The target is a flavodoxin-like domain-containing protein from Heliobacteriaceae.

Target sequence: MSTVICYLSKRGTTEYCAKRLADLIDDSVEIVDVRKNPVGPDWSACDTVILGVPIYGGDIEREFKQFVRENWRYIMAKRLALFICGMLEKKSEAEIKTAYPEQLLRRAFLTENFGGRVYQDKLGFFERIAFRMVTKIKEDYSNLSEEKIAAFAERVNAARSAAAEGSGDGAGSKADSGDEAANKPKTSEKEIL

Starting minibinder: SMSMREILKELLDQGGEEEMVKLAIDYLRRAKKAAENGDDDEEFDEEEVEEVKEFLLDYFFNN

The predicted pose of the binder on its target:
């Protein structure tokens, strides 16, 4: 079985993260640019889905919302991990809740904010003017965390390995043990079954 | 009536990214001029101006 990474990107940061994860995941990985392929992948060919989206003005793009809505049943059936690319770390929890419906957040075994970046050559003329007015920065800037990307990939690899070791139990979906505490490991213990 | 941040968000939601950015530039330039002159015929709420700056920060860095 393979892993699919579905992303939407405006200036390339989310795309970069998707490609980095694909390099670090111990599996066959298909990368889907939602803007170019709004229908989605062959869902029967994967057991793990990673979704990634940037936040713009406190929201996500309509195309990504539509993609998730149209593919809901397939996404919810998979081992699911989520990320965003958001510059403001103190707003990470709020932005993640903006990006993903609560049902996806509860279903996902892993959620993370990798940070953001700006390259000057990716800004249009007026965007460059506004960027300098607000930030007074004239050069490229990044708080993107390669460590978080690597740790995210490691946790995906671990969840896949744990599922492979437990697959001999067959139909053993683990009964819901009730309320999940915030300090529970974010590994795929629920999905191993 | 809508705040400037709400107007910018509506423009962005409608796919008017260039129009949103141009409007924000004009707004921030007028706000800066009003703060420097003190007797400008236009008054700006400092909290609303900061909301516009934060909106643009989100727009630029969350990609």
């Amino acid at each position: 079985m393979s892993t699919v990474i579905c992303y939407l990107s405006k200036r390339g940061t989310t795309e970069y993260c998707a490609k980095r994860l694909a390099d670090l995941i111990d599996d066959s990985v298909e990368i889907v640019d939602v803007r170019k392929n709004p229908v989605g992948p062959d869902w029967s060919a994967c057991d793990t889905v990673i979704l990634g989206v940037p936040i713009y003005g406190g929201d996500i793009e309509r195309e990504f919302k539509q993609f998730v809505r149209e593919n809901w049943r397939y996404i919810m059936a998979k081992r699911l991990a989520l990320f965003i690319c958001g510059m403001l770390e103190k707003k990470s929890e709020a932005e993640i809740k903006t990006a993903y419906p609560e049902q996806l957040l509860r279903r996902a075994f892993l959620t993370e904010n990798f940070g953001g970046r700006v390259y000057q050559d990716k800004l249009g003329f007026f965007e460059r003017i506004a960027f300098r007015m607000v930030t007074k920065i004239k050069e490229d800037y990044s708080n993107l965390s390669e460590e978080k990307i690597a740790a995210f990939a490691e946790r995906v690899n671990a969840a896949r390995s744990a599922a492979a070791e437990g697959s001999g139990d067959g139909a053993g979906s683990k009964a819901d043990s009730g309320d999940e505490a915030a300090n529970k490991p974010k590994t795929s213990e629920k999905e191993i079954l | 009536s809508m705040s400037m941040r709400e107007i910018l968000k509506e423009l962005l939601d409608q796919g008017g990214e260039e129009e949103m950015v141009k409007l924000a530039i004009d707004y921030l330039r007028r706000a800066k001029k009003a703060a420097e002159n003190g007797d400008d015929d236009e008054e700006f709420d400092e909290e609303e101006v900061e909301e516009v700056k934060e909106f643009l920060l989100d727009y630029f860095f969350n990609n």

All structures and outcomes here are computed predictions, and none was measured in a laboratory.

## Mutant 1

The p.Leu8Ala + p.Leu57Ile mutant is expected to be a much weaker binder than the starting design. Binder Leu8, in helix 1, has no consistent target contact, while Leu57, in helix 3, rests against target Val134. The mutant cannot be placed reliably, so its contacts offer no explanation. Alanine may remove internal packing, and β-branched isoleucine may suit the helix less well.

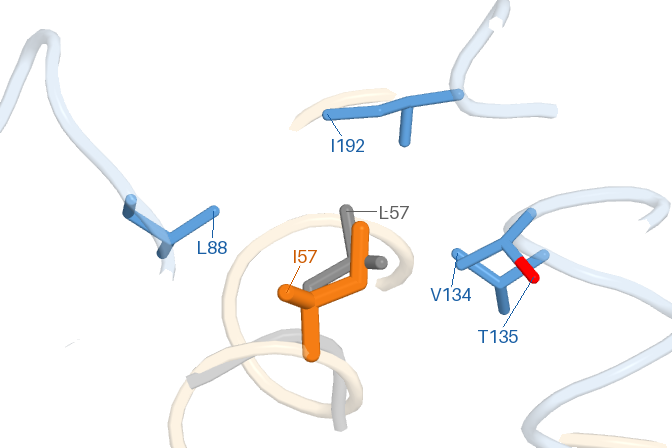
The p.Leu57Ile site, with the old side chain gray, the new one orange, and target Leu88, Val134, Thr135 and Ile192 blue. The close-ups each come from a single predicted structure, whose polar contacts are dashed; some don't hold up in repeat predictions, and the text doesn't count them.

## Mutant 2

Combining p.Leu56Phe + p.Asn62Lys is predicted to be severely damaging. Binder Leu56, in helix 3, touches target Val134. Asn62, in the binder's C-terminal tail, hydrogen-bonds to target Glu95 and the backbone of Ile55 and Met87. No trustworthy pose emerges, but both replacements are larger and may crowd these sites.

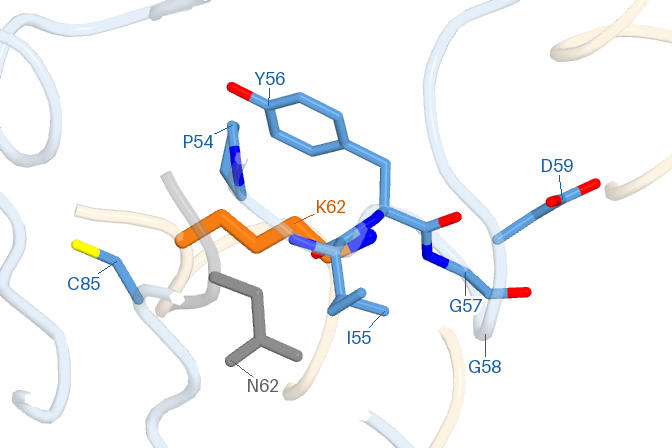
The p.Asn62Lys mutation laid onto the earlier pose, near target Pro54, Ile55 and Cys85.

## Mutant 3

A weaker binder is expected from p.Glu18Asp + p.Phe61Tyr. In binder helix 2, the shorter Asp18 loses the contact with target Phe126. In the tail, Tyr61 keeps phenylalanine's contacts with target Met87, Val118, Phe131 and Tyr141, but loses Thr135. Its hydroxyl may suit these nonpolar surroundings poorly, though either mutation could be responsible.

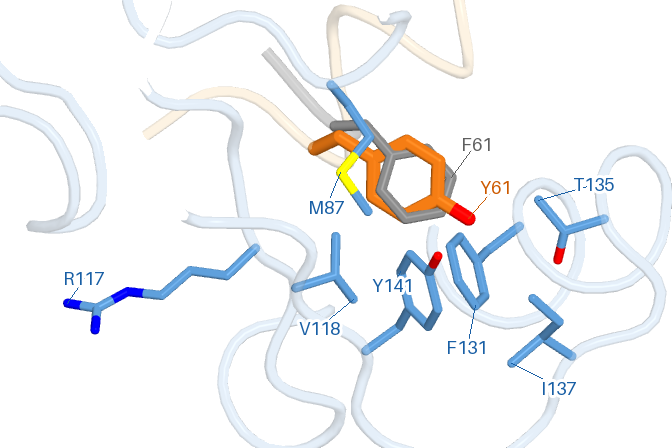
The p.Phe61Tyr site among target Met87, Val118, Phe131 and Tyr141.

## Mutant 4

The pair p.Leu12Ile + p.Phe60Met is predicted to be advantageous, and this mutant becomes the working design. Binder Leu12, in helix 1, lies against target Tyr56, which isoleucine only grazes. At the end of helix 3, Met60 retains target Glu127, Ala130 and Phe131 but loses Leu123, while binder Leu57 gains target Thr135. A flexible chain may fit here more easily than a ring, although the contacts do not clearly explain the gain.

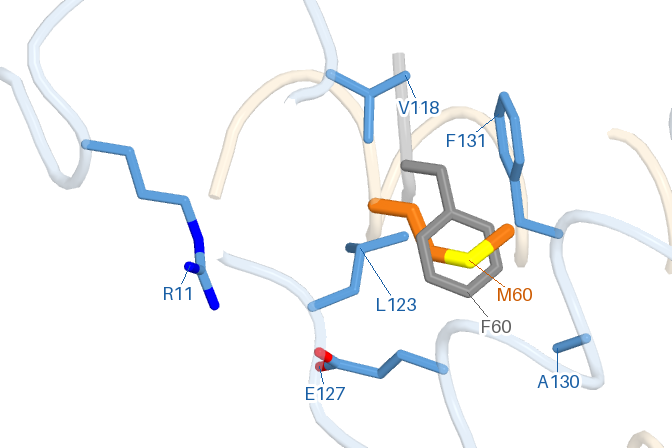
The p.Phe60Met site beside target Leu123, Glu127, Ala130 and Phe131.

## Mutant 5

With p.Glu17Asp + p.Asp58Lys, the design is expected to be a far weaker binder. Binder Glu17, in helix 2, forms a salt bridge with target Lys10 and a hydrogen bond with target Tyr56, which aspartate may be too short to keep. Binder Asp58, in helix 3, touches target Ile55 and bonds to the target's Gly58 backbone. It also lies near target Glu95, so lysine might seem an attractive way to relieve repulsion. Yet the mutant has no reliable pose, leaving the cause unresolved.

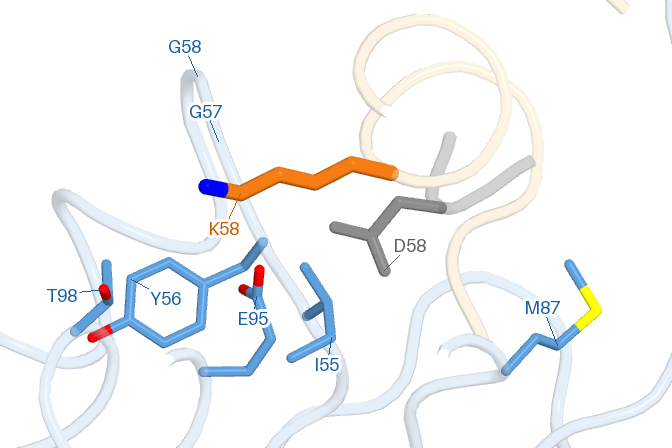
The p.Asp58Lys site with target Ile55, Gly58 and Glu95.

## Mutant 6

Introducing p.Ile25Phe + p.Leu57Phe is predicted to be highly damaging. Ile25, in binder helix 2, nestles against target Phe126, Ile129, Ala130 and Met133. Binder Leu57 meets target Phe131, Val134 and Thr135, among others. The mutant's placement is uncertain, but aromatic rings may be too bulky for surfaces that aliphatic chains already cover.

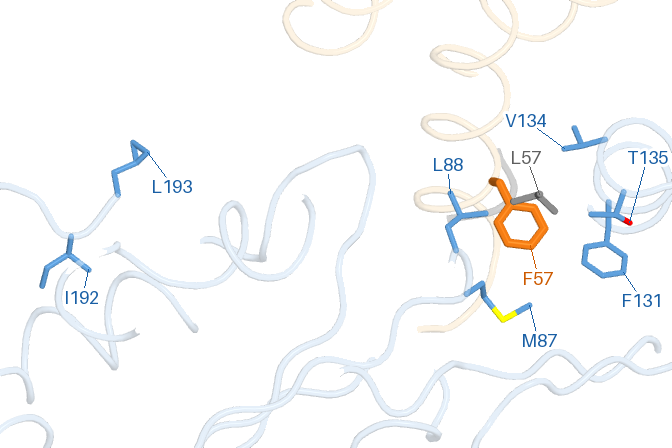
The p.Leu57Phe site near target Phe131, Val134 and Thr135.

## Mutant 7

The p.Val21Ile + p.Phe61Ser mutant is expected to be a stronger binder, and both mutations are carried forward. In binder helix 2, the longer Ile21 keeps target Phe126 and Glu127 and also reaches Ala130. Binder Ser61 gives up target Val118 but still touches Met87, and its backbone now hydrogen-bonds to target Arg11. Binder Asp58 gains a bond to the target's Met87 backbone. Fuller helix packing and a less bulky tail may together outweigh losses such as the salt bridge to target Lys10.

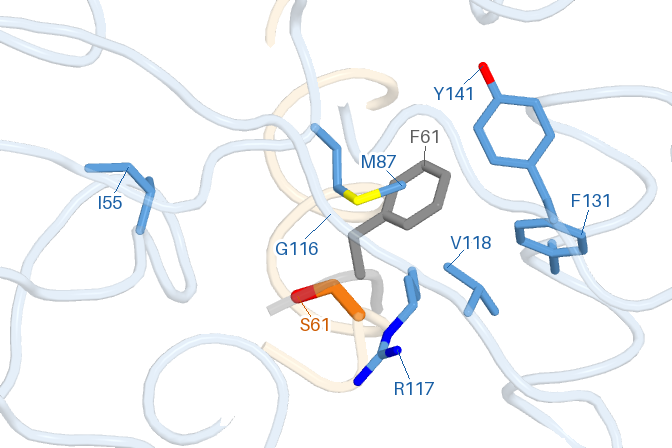
The p.Phe61Ser site with target Met87, Val118 and Phe131.

## Mutant 8

Together, p.Met60Leu + p.Asn63Ser are predicted to be advantageous, and they join the working design. Binder Leu60 keeps methionine's partners and adds target Leu123 and a backbone hydrogen bond to target Arg11. At the binder's terminus, Ser63 retains backbone bonds to target Ser9 and Thr14, exchanging contacts with Thr13, Cys85 and Arg117 for Lys10 and Pro54. Binder Asn62 gains a bond to target Thr13. Either better nonpolar packing or a better seated tail could account for the gain.

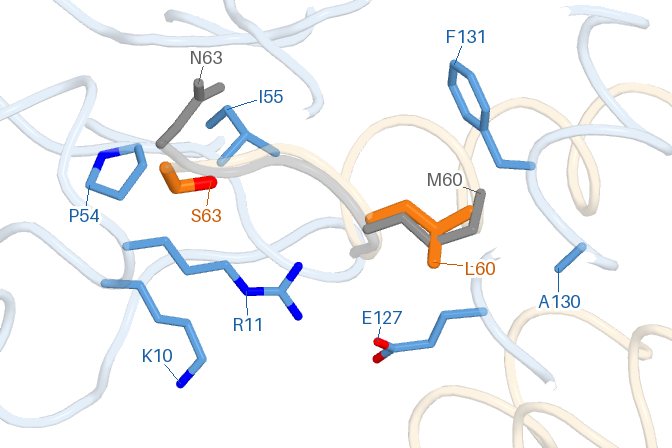
The p.Met60Leu + p.Asn63Ser sites with target Lys10, Arg11, Pro54 and Phe131.

## Mutant 9

The combination p.Glu17Asp + p.Asn62Ser is expected to give a weaker binder. Shortening binder Glu17 removes its hydrogen bond to target Tyr56. Binder Asn62 bonds to target Arg11, Thr13 and Arg117 and leans on Tyr119, whereas Ser62 leaves this network to lie against target Tyr56. Both positions lose polar contacts, so both may contribute.

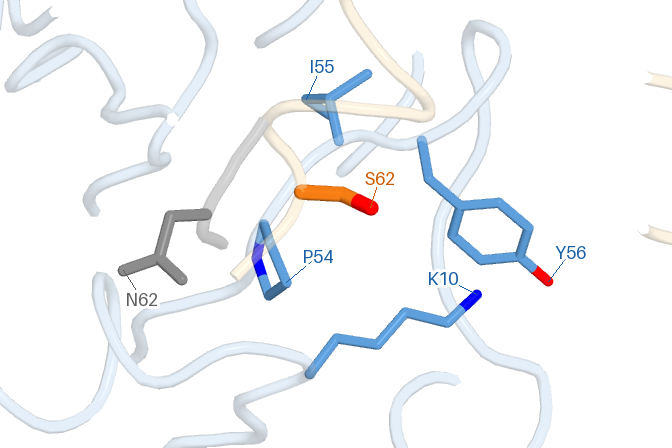
The p.Asn62Ser site near target Pro54, Ile55 and Tyr56, with the old binder laid onto the new pose.

## Mutant 10

For p.Ser61Phe + p.Ser63Gly, the predicted effect is strongly damaging. The restored ring at binder position 61 contacts target Met87, Arg117, Val118, Phe131 and Tyr141, and binder Gly63 bonds along the target's Ser9 to Thr13 stretch. Elsewhere, binder Glu17 and Asp58 lose their hydrogen bonds to target Tyr56 and Met87, respectively. The ring may gain local packing at the expense of the wider interface.

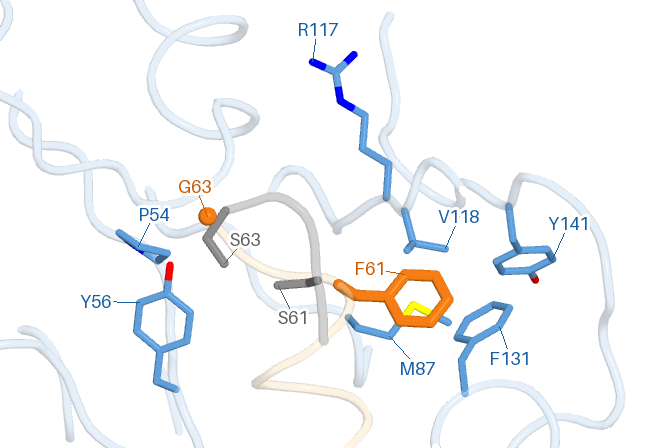
The p.Ser61Phe + p.Ser63Gly sites with target Pro54, Met87, Val118 and Phe131.

## Mutant 11

The pair p.Asn62Ser + p.Ser63Gly is predicted to be tolerated, with essentially no change, and is not carried forward. This time binder Ser62 keeps the backbone bonds to target Thr13 and Arg117, while binder Gly63 again bonds along the Ser9 to Thr13 stretch. The tail's hold seems to depend largely on its main chain. Since Gly63 is acceptable here, Phe61 is the likelier cause of the previous loss.

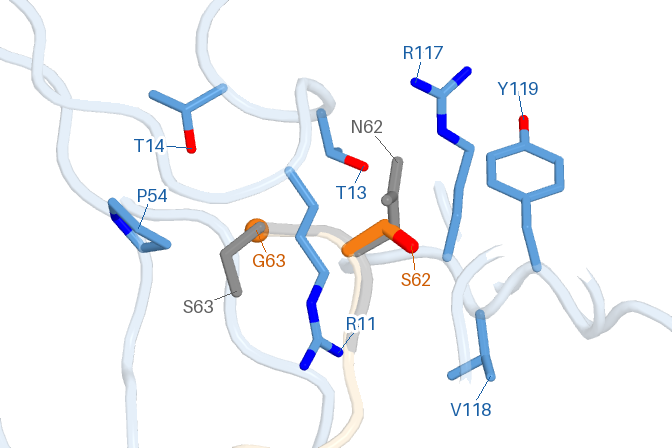
The p.Asn62Ser + p.Ser63Gly sites with target Arg11, Thr13, Arg117 and Tyr119.

## Mutant 12

A much weaker binder is expected from p.Ser61Phe + p.Asn62Ser. Binder Phe61 makes the same contacts as in mutant 10, while Ser62 shifts to target Pro54 and Cys85. Binder Glu17 again loses its bond to target Tyr56, and binder Leu57 loses target Phe131. The recurring pattern points toward the ring, although the displaced serine may add to the cost.

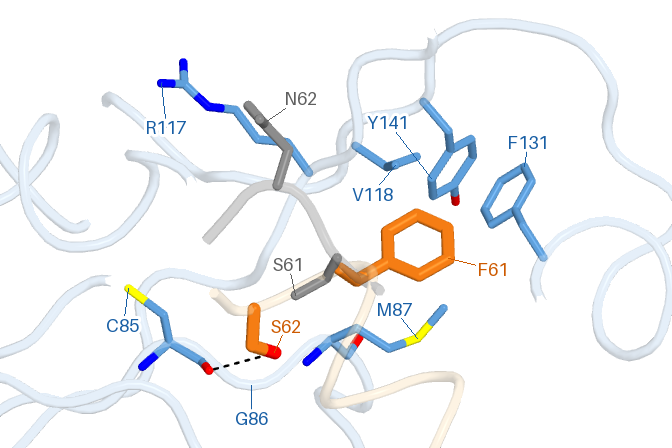
The p.Ser61Phe + p.Asn62Ser sites near target Cys85, Met87 and Phe131, with the old binder laid onto the new pose.

## Mutant 13

Making p.Asp58Ile + p.Ser63Gly is predicted to be damaging. Binder Ile58 keeps target Ile55, adds Leu88 and removes the charge near Glu95, but its side chain cannot hydrogen-bond to the target's Met87 backbone. Binder Gly63 now only brushes target Arg11, Gly12 and Thr13. The added nonpolar contact apparently does not repay the lost hydrogen bonds.

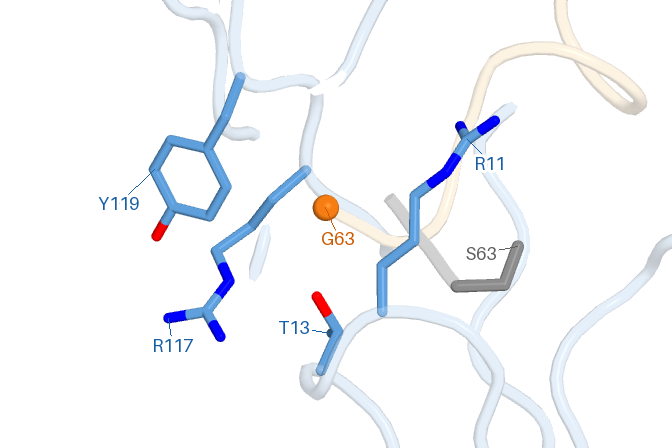
The p.Ser63Gly site near target Arg11 and Thr13, with the old binder laid onto the new pose.

## Mutant 14

The p.Asp58Ile + p.Asn62Ser mutant is expected to be a weaker binder. Binder Ile58 again trades a hydrogen bond for packing, here against target Ile55, Leu88 and Glu95. Binder Ser62 leaves target Thr13 and Arg117 for target Ile55 and Tyr56. Isoleucine is the common suspect in this mutant and the previous one, though the tail also rearranges in both.

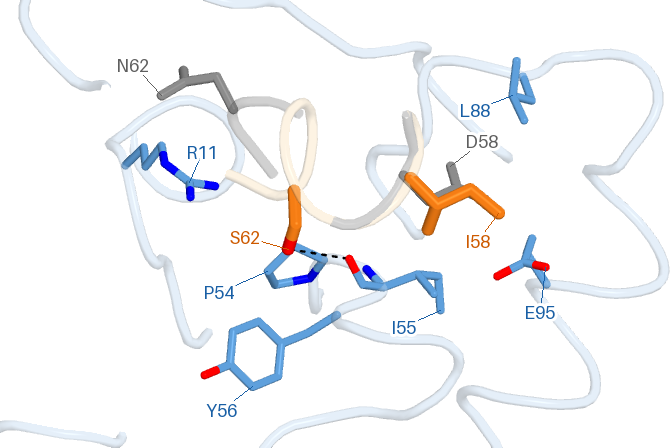
The p.Asp58Ile + p.Asn62Ser sites near target Ile55, Tyr56, Leu88 and Glu95, with the old binder laid onto the new pose.

## Mutant 15

Pairing p.Glu17Leu + p.Ser61Val is predicted to be severely damaging. Binder Leu17 lacks a polar group and only skims target Tyr56. Binder Val61 adds target Val118 and Phe131 to its Met87 contact, but the salt bridge between binder Lys9 and target Asp59 disappears. Extra packing at position 61 again accompanies losses elsewhere, though the two mutations' effects cannot be separated.

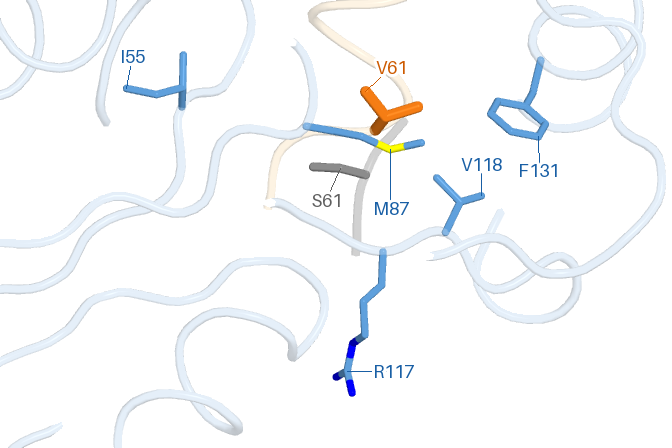
The p.Ser61Val site with target Met87, Val118 and Phe131.

## What the target wants

The best design is mutant 8, which carries p.Leu12Ile + p.Val21Ile + p.Phe60Leu + p.Phe61Ser + p.Asn63Ser. Its interface is confidently modelled, and it is expected to be a much stronger binder than the starting design.

Final sequence: SMSMREILKELIDQGGEEEMIKLAIDYLRRAKKAAENGDDDEEFDEEEVEEVKEFLLDYLSNS

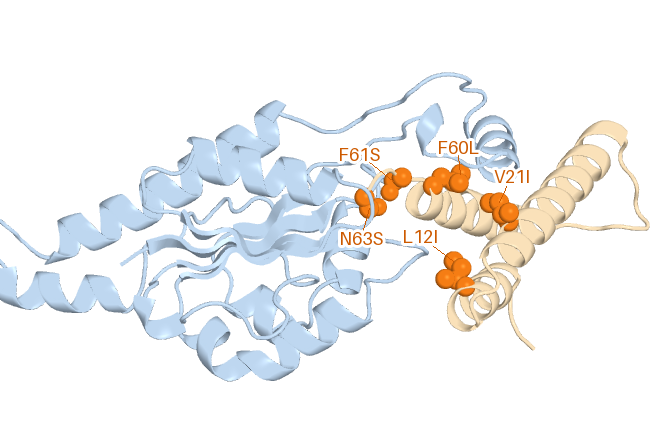
The final complex, with the target pale blue, the binder pale orange and side chains that differ from the start as orange spheres.

Because mutations come in pairs, preferences at single positions are inferences. Against the target's helical surface from Phe126 to Val134, the predictions favor medium-sized aliphatic side chains: isoleucine at binder positions 21 and 25, and leucine at 56, 57 and 60. They also favor keeping binder Glu17 and Asp58, which hydrogen-bond to target Tyr56 and the Met87 backbone, respectively.

In the binder's tail, the predictions favor a small polar serine at 61, followed by compact residues whose backbone can bond to the target's Ser9 to Thr14 segment and Arg117. Asn62 with Ser63 does this, and Ser62 with Gly63 does about as well. The predictions argue against aromatic rings at binder positions 25, 56 and 57, larger hydrophobic residues at 61, lysine at 58 or 62, and trading the polar contacts of 17 and 58 for nonpolar surface.